# Reading a minibinder's interface with a bacterial dehydrogenase-like protein

The starting design was a 94-residue minibinder that laid two helices and a loop against a bacterial short chain dehydrogenase-like proteobacteria domain-containing protein. All structures and outcomes here were computed, so "superior" and "inferior" refer to predicted interface scores, not measured affinities.

Target sequence: MAQAVLRVDSLPASAVEAANTFHTEYLPQAVDLLEGDADNLVIVMPAAFYDHADWRRALARDLARAHTPIRVNVIGSDDPDAVTAALAYCDKARGVTGHYLPLNSLGAGDPLASSG

Starting binder: QTLFEVFLELSEDEYVKVRRKLMKKFDSKYKKGEMTDKEEKQMKKFDRDRDKRNDYLARKHLGDLYKGNGEDYEDEFEDEDEEEWIAIVKEILN

The binder's helix 2 lay beside the target loop carrying Arg94 and Gly95. Helix 3 ran from the target's Arg61 and Arg65 past His99 to Tyr89, and the following binder loop paired its backbone with the target's Pro102 and Asn104. In each round, a script made substitutions in the working design, meaning the best variant up to that point.

## Helix 2 and the loop after helix 3

Round 1 tried Y15Q on helix 2, where the binder's Tyr15 rested against target Gly95. The variant was inferior by the score and was set aside. Glutamine hardly reached Gly95, while binder Glu12 lost its hydrogen bond to that residue and binder Asp13 lost its salt bridge to target Arg94. Glycine leaves its backbone exposed, and a flat ring lying there probably steadied this end of the helix.

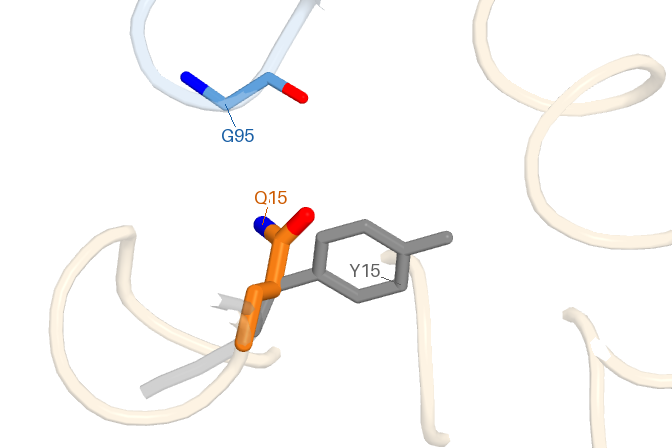
Y15Q near target Gly95, with the old binder overlaid on the new pose, the old side chain gray, the new one orange and the target blue. Here and below, any dashes link polar atoms that lie close in one sampled model; the description keeps to bonds found in a majority of the models.

Round 2 combined V16Y+E71D. The binder's Val16 had grazed target Arg94 and Gly95, and its loop residue Glu71 had formed salt bridges with target Arg57 and Arg61. By the score, this pair was far inferior. Asp71 kept those bridges but stopped packing on Arg57, while Tyr16 reached target Ala64, Arg65, Thr68 and Thr97. The bulky ring may have shifted helix 2, though the shorter acid could have contributed.

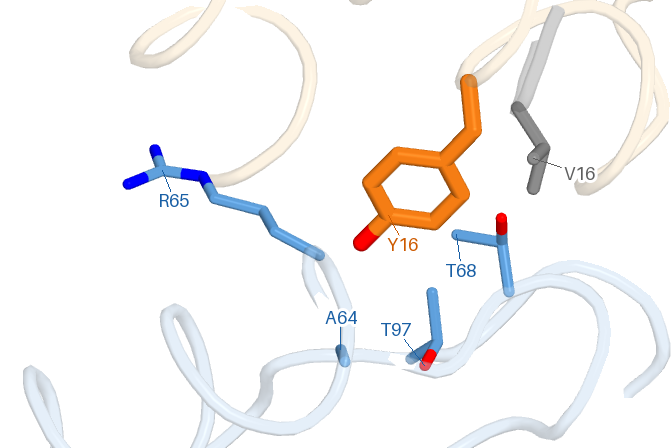
V16Y with target Ala64, Arg65, Thr68 and Thr97, the old binder overlaid on the new pose.

D64G, in round 3, removed the side chain of a binder loop residue whose backbone hydrogen-bonded to target Asn104. The score was essentially unchanged, and the working design stayed as it was. Glycine made the same bond, suggesting that the acid had added little.

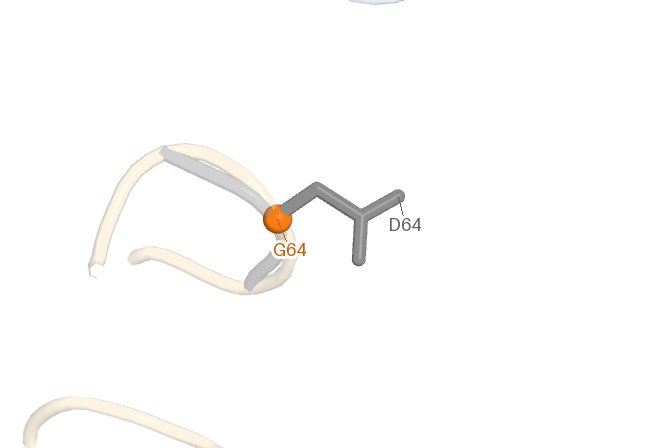
D64G in the binder's loop, with no target residue near enough to draw.

Round 4 brought D47F+E71Y. Binder Asp47, on helix 3, had paired with target Arg65, and binder Glu71 with target Arg57 and Arg61. The result was a tie, so neither was kept. Phe47 lay against Arg65, and Tyr71 both packed on and hydrogen-bonded to Arg57. Aromatic rings can sit well against arginine, which may have offset the missing salt bridges.

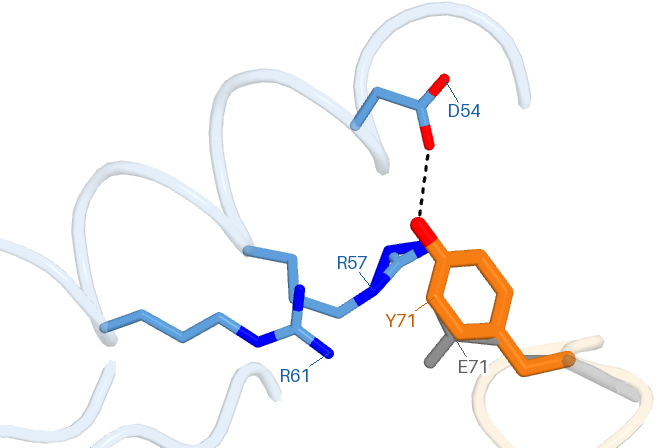
E71Y beside target Asp54, Arg57 and Arg61.

In round 5, E12Y+L62V replaced a binder glutamate that hydrogen-bonded to the backbone of target Arg94 and Gly95, and a helix 3 leucine that leaned on target Tyr89. The variant proved far inferior by the score. It could not be placed reliably, so its contacts were unknown. Lost hydrogen bonds or valine's shorter reach could each have been responsible.

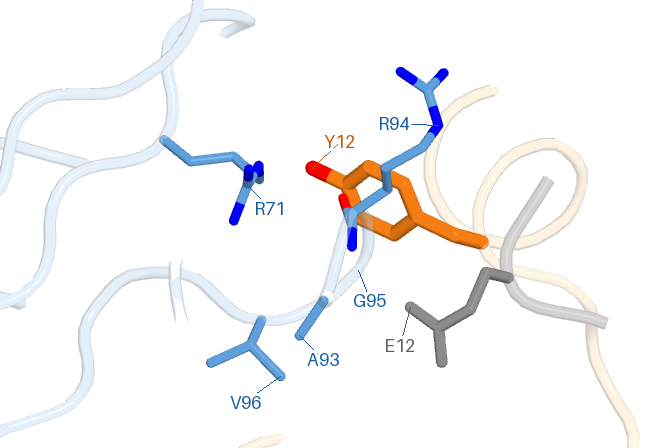
E12Y overlaid on the earlier design's pose, near target Arg71 and Ala93 through Val96.

## Around the target's Arg65, His99 and Tyr89

Round 6 tested M23A, trimming a helix 2 methionine that only brushed target Arg65. This was superior by the score and became the working design. Ala23 lightly touched target Thr68, binder Tyr30 settled against Arg65, and binder Tyr66 stopped packing on target Pro102. In these surroundings, removing a poorly engaged side chain may have let the helix seat better.

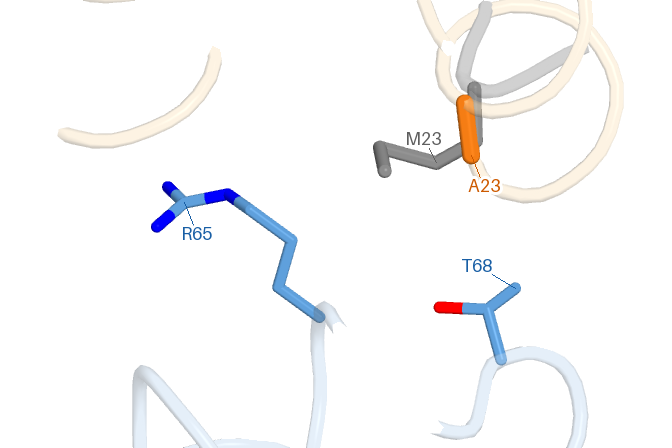
M23A beside target Arg65 and Thr68.

N54D+L65N followed in round 7. The binder's Asn54, on helix 3, had hydrogen-bonded to the backbone of target Thr97 and touched His99, while its Leu65 lay against target Ala82 and Leu106. The score rated the pair inferior. Asp54 contacted target Val96 and His99 but lost the Thr97 bond. Asn65 kept its backbone bond to target Asn104 and gained a hydrogen bond to Ala82, but left Leu106. Aspartate's lack of a side-chain donor was one plausible cause, and reduced nonpolar contact another.

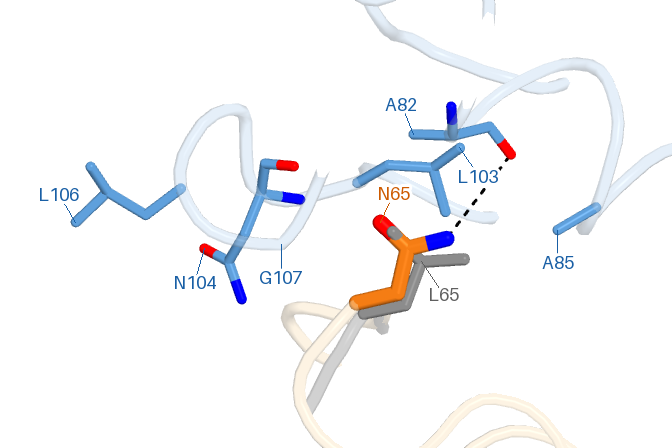
L65N among target Ala82, Ala85, Leu103, Asn104 and Leu106.

Round 8 made Y30R+Y66E. Binder Tyr30 had rested on target Arg65, and binder Tyr66, in the loop, had hydrogen-bonded to target His99 while packing against it and Leu101. The outcome was far inferior by the score, with no dependable placement on the target. Arg30 might have repelled Arg65, and a charged glutamate was probably a poor replacement for a ring beside Leu101, but the effects were not separated.

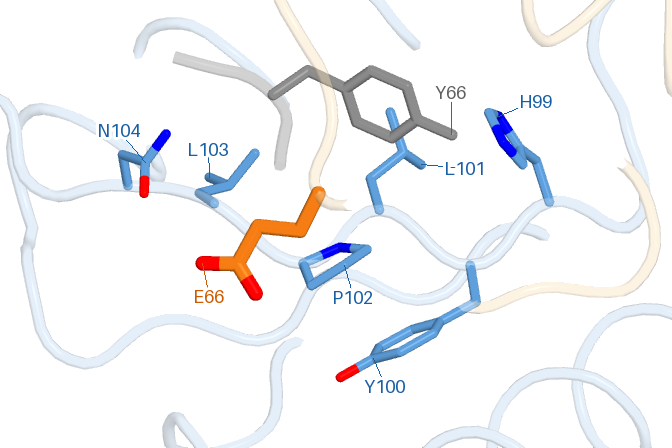
Y66E overlaid on the earlier design's pose, alongside target His99 through Asn104.

For round 9, D51S+K67L changed a helix 3 acid that paired with target Arg61 and a loop lysine that lay along target Pro102, Leu103 and Asn104. The score held level, and neither was carried forward. Ser51 lost the salt bridge, while Leu67 preserved the packing and the backbone bond to Pro102. Binder Asn69 gained contact with target His99 and Tyr100, so the bridge was apparently either dispensable or compensated for.

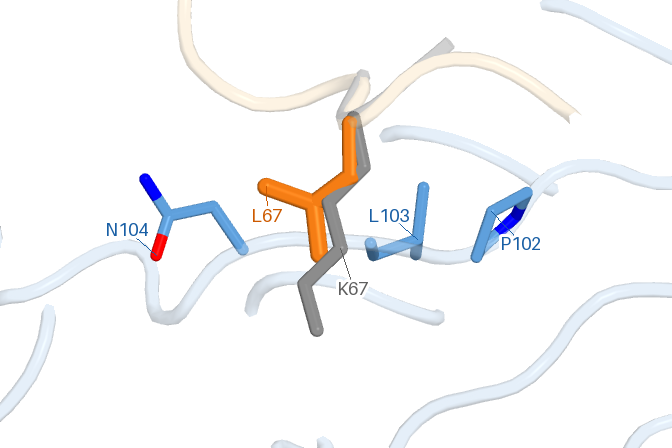
K67L against target Pro102, Leu103 and Asn104.

Round 10 paired N54H+G68F. Binder Asn54 had engaged target Thr97 and His99, whereas the loop's Gly68 scarcely met target Pro102. This variant came out inferior by the score. His54 retained asparagine's contacts and Phe68 found no consistent partner, but binder Arg20 lost contact with target Pro69, and binder Tyr30 and Asp47 lost their interactions with target Arg65. Extra bulk or the loss of glycine's flexibility may have tilted the binder.

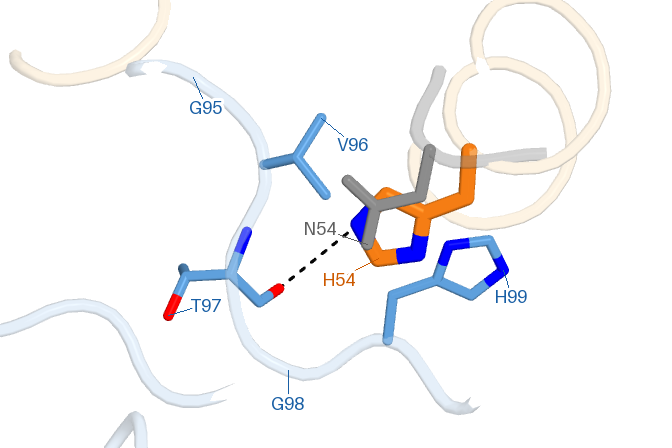
N54H beside the target stretch from Gly95 to His99.

With A58H+K67M, round 11 altered a helix 3 alanine that packed on target Tyr89 and hydrogen-bonded to it through the backbone, plus the binder lysine beside target Pro102. It was far inferior by the score, and no trustworthy pose emerged. Since leucine had been tolerated at binder position 67, crowding by His58 seemed the likelier cause, although it was not tested alone.

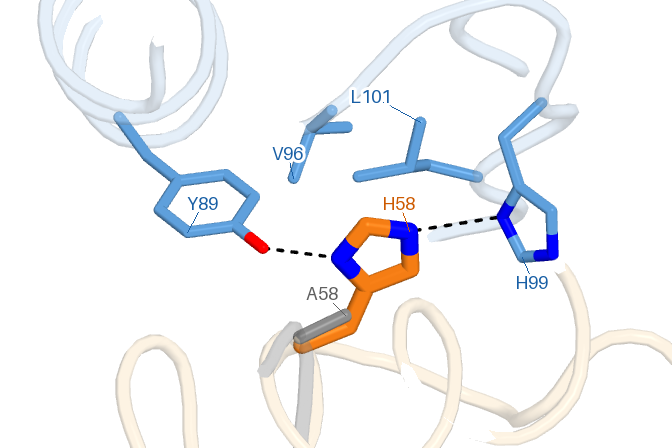
A58H with target Tyr89, Val96, His99 and Leu101.

## The edges near the target's Arg57 and Thr68

Round 12 introduced N69D+E76D in the binder's loop. Asn69 had packed on target Arg57 and made a backbone hydrogen bond to it, while Glu76 had no regular partner. The score was about the same, and the pair was dropped. Asp69 only skimmed Arg57 despite its opposite charge, suggesting that this contact mattered little.

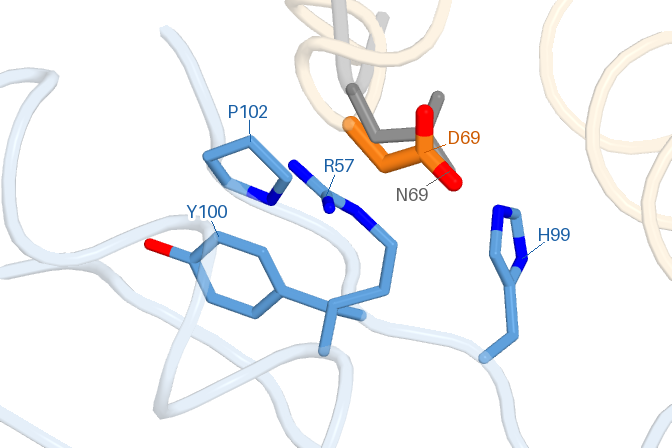
N69D near target Arg57, His99, Tyr100 and Pro102.

Y30L stood alone in round 13, replacing the helix 2 ring that lay on target Arg65. It tied with the working design and was not adopted. Leu30 made no persistent target contact, so the ring's packing appeared to be optional.

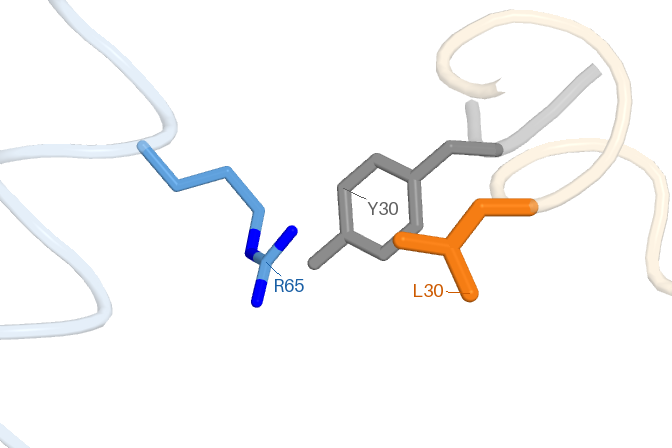
Y30L near target Arg65.

Round 14 tried R19L+Y30D on helix 2, where Arg19 had touched target Thr97 and Tyr30 target Arg65. The score showed no clear change, leaving the working design in place. Leu19 made only glancing contacts and Asp30 no steady ones, while binder Arg20 picked up target Thr68. Neither original side chain seemed essential here.

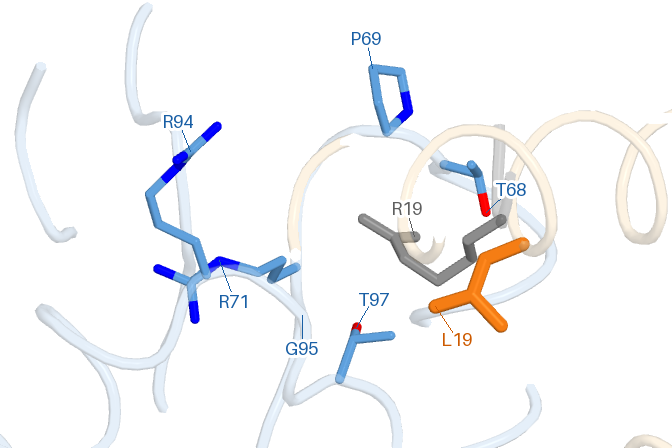
R19L among target Thr68, Pro69, Arg71, Arg94, Gly95 and Thr97.

In round 15 came R20N+Y30L, at binder positions that had rested on target Pro69 and Arg65, respectively. Superior by the score, the pair joined Ala23 in the working design. Asn20 packed on target Thr68 as well as Pro69, and binder Lys24 also reached Thr68. The binder's Asp27 and Leu30 met Arg65, and its Arg19 hydrogen-bonded to the backbone of target Gly95, although its Asp47 salt bridge disappeared. Because Y30L alone had been neutral, R20N probably made the difference, perhaps with leucine's help. A shorter, uncharged side chain may have let helix 2 approach this arginine-rich surface.

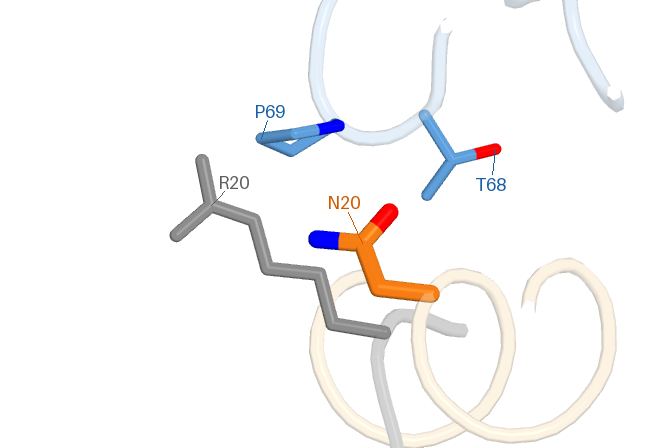
R20N against target Thr68 and Pro69.

## The paired backbone and the middle of helix 2

Round 16 applied L65R+K67E to the binder residues whose backbones paired with target Asn104 and Pro102. Leu65 had also packed on target Ala82, Leu103 and Leu106. The variant scored on a par with the working design and was not retained. Both backbone bonds survived, with Arg65 of the binder now lying on target Ala82 and Ala85, and Glu67 on target Pro102 and Leu103. The carbon stems of these charged side chains probably supplied enough packing.

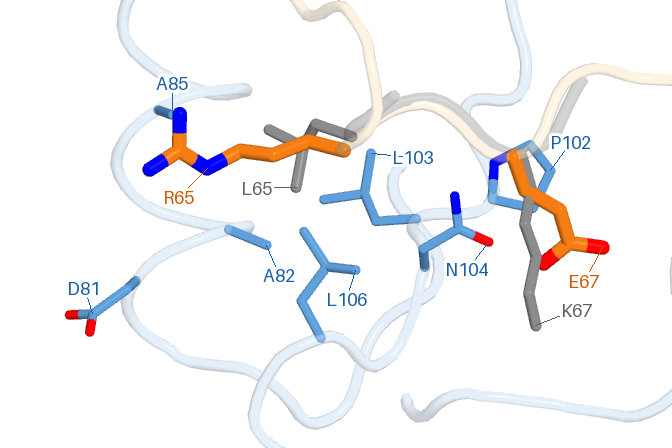
L65R+K67E with target residues including Ala82, Ala85, Pro102, Leu103 and Asn104.

A23M+W85M, in round 17, changed the binder alanine that by now packed on target Thr68, and a helix 4 tryptophan with no stable target contact. The score judged it superior, and both substitutions were kept. Met23 spread across target Ala64, Arg65, Thr68 and Thr97, while Met85 stayed off the interface. Removing this same methionine had helped earlier, so the intervening changes to helix 2 may have given it a better fit. An indirect effect of W85M could not be excluded.

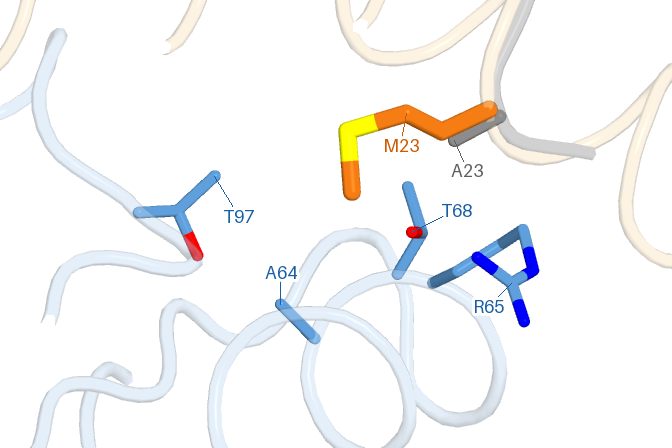
A23M with target Ala64, Arg65, Thr68 and Thr97.

Round 18 examined K24N+L30Q, where binder Lys24 had touched target Thr68 and binder Leu30 target Arg65. The two designs were comparable by the score, so the working design stood. Asn24 still met Thr68, while Gln30 barely reached Arg65. Binder Asp47 regained its bridge to that arginine, but binder Arg50 brought a like charge close to it, so gains and losses may have cancelled.

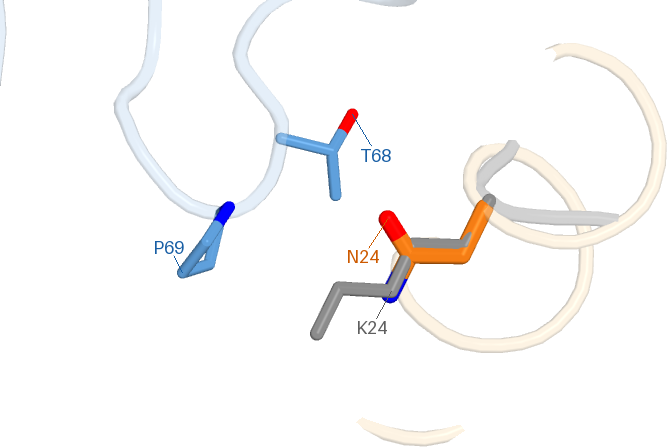
K24N beside target Thr68 and Pro69.

## The whole interface

The best design came from round 17 and was far superior to the start by the score, with a confidently predicted interface. With Met23 restored, its net substitutions were R20N+Y30L+W85M.

Final binder: QTLFEVFLELSEDEYVKVRNKLMKKFDSKLKKGEMTDKEEKQMKKFDRDRDKRNDYLARKHLGDLYKGNGEDYEDEFEDEDEEEMIAIVKEILN

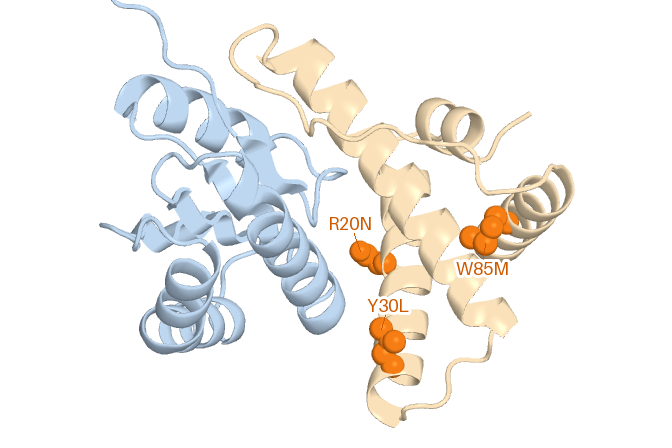
The final complex, with the target pale blue, the binder pale orange and side chains that differ from the start as orange spheres.

On binder helix 2, the predictions favored a ring at position 15 over target Gly95, and a compact, neutral asparagine at 20 against target Thr68 and Pro69. The binder's acids at 12 and 13 remained paired with target Arg94. Position 23 depended on context, with alanine preferred at first and methionine favored in the company of Asn20, Leu30 and Met85.

Along binder helix 3 and the loop, the favored arrangement kept Asn54 bonded to target Thr97, a small Ala58 and nonpolar Leu62 on target Tyr89, and an aromatic Tyr66 against target His99 and Leu101. Binder positions 65 and 67 supplied backbone pairing and accepted some other long side chains, while 30, 64 and several salt-bridging acids were tolerant.

The changes to avoid in the binder were glutamine at 15 and, on the less certain evidence of paired substitutions, bulk at 16, 58 or 68 and replacement of Glu12, Asn54, Leu62 or Tyr66. Overall, the predictions favored close fit and hydrogen bonds to the target's exposed backbone over simply matching its arginines with acids.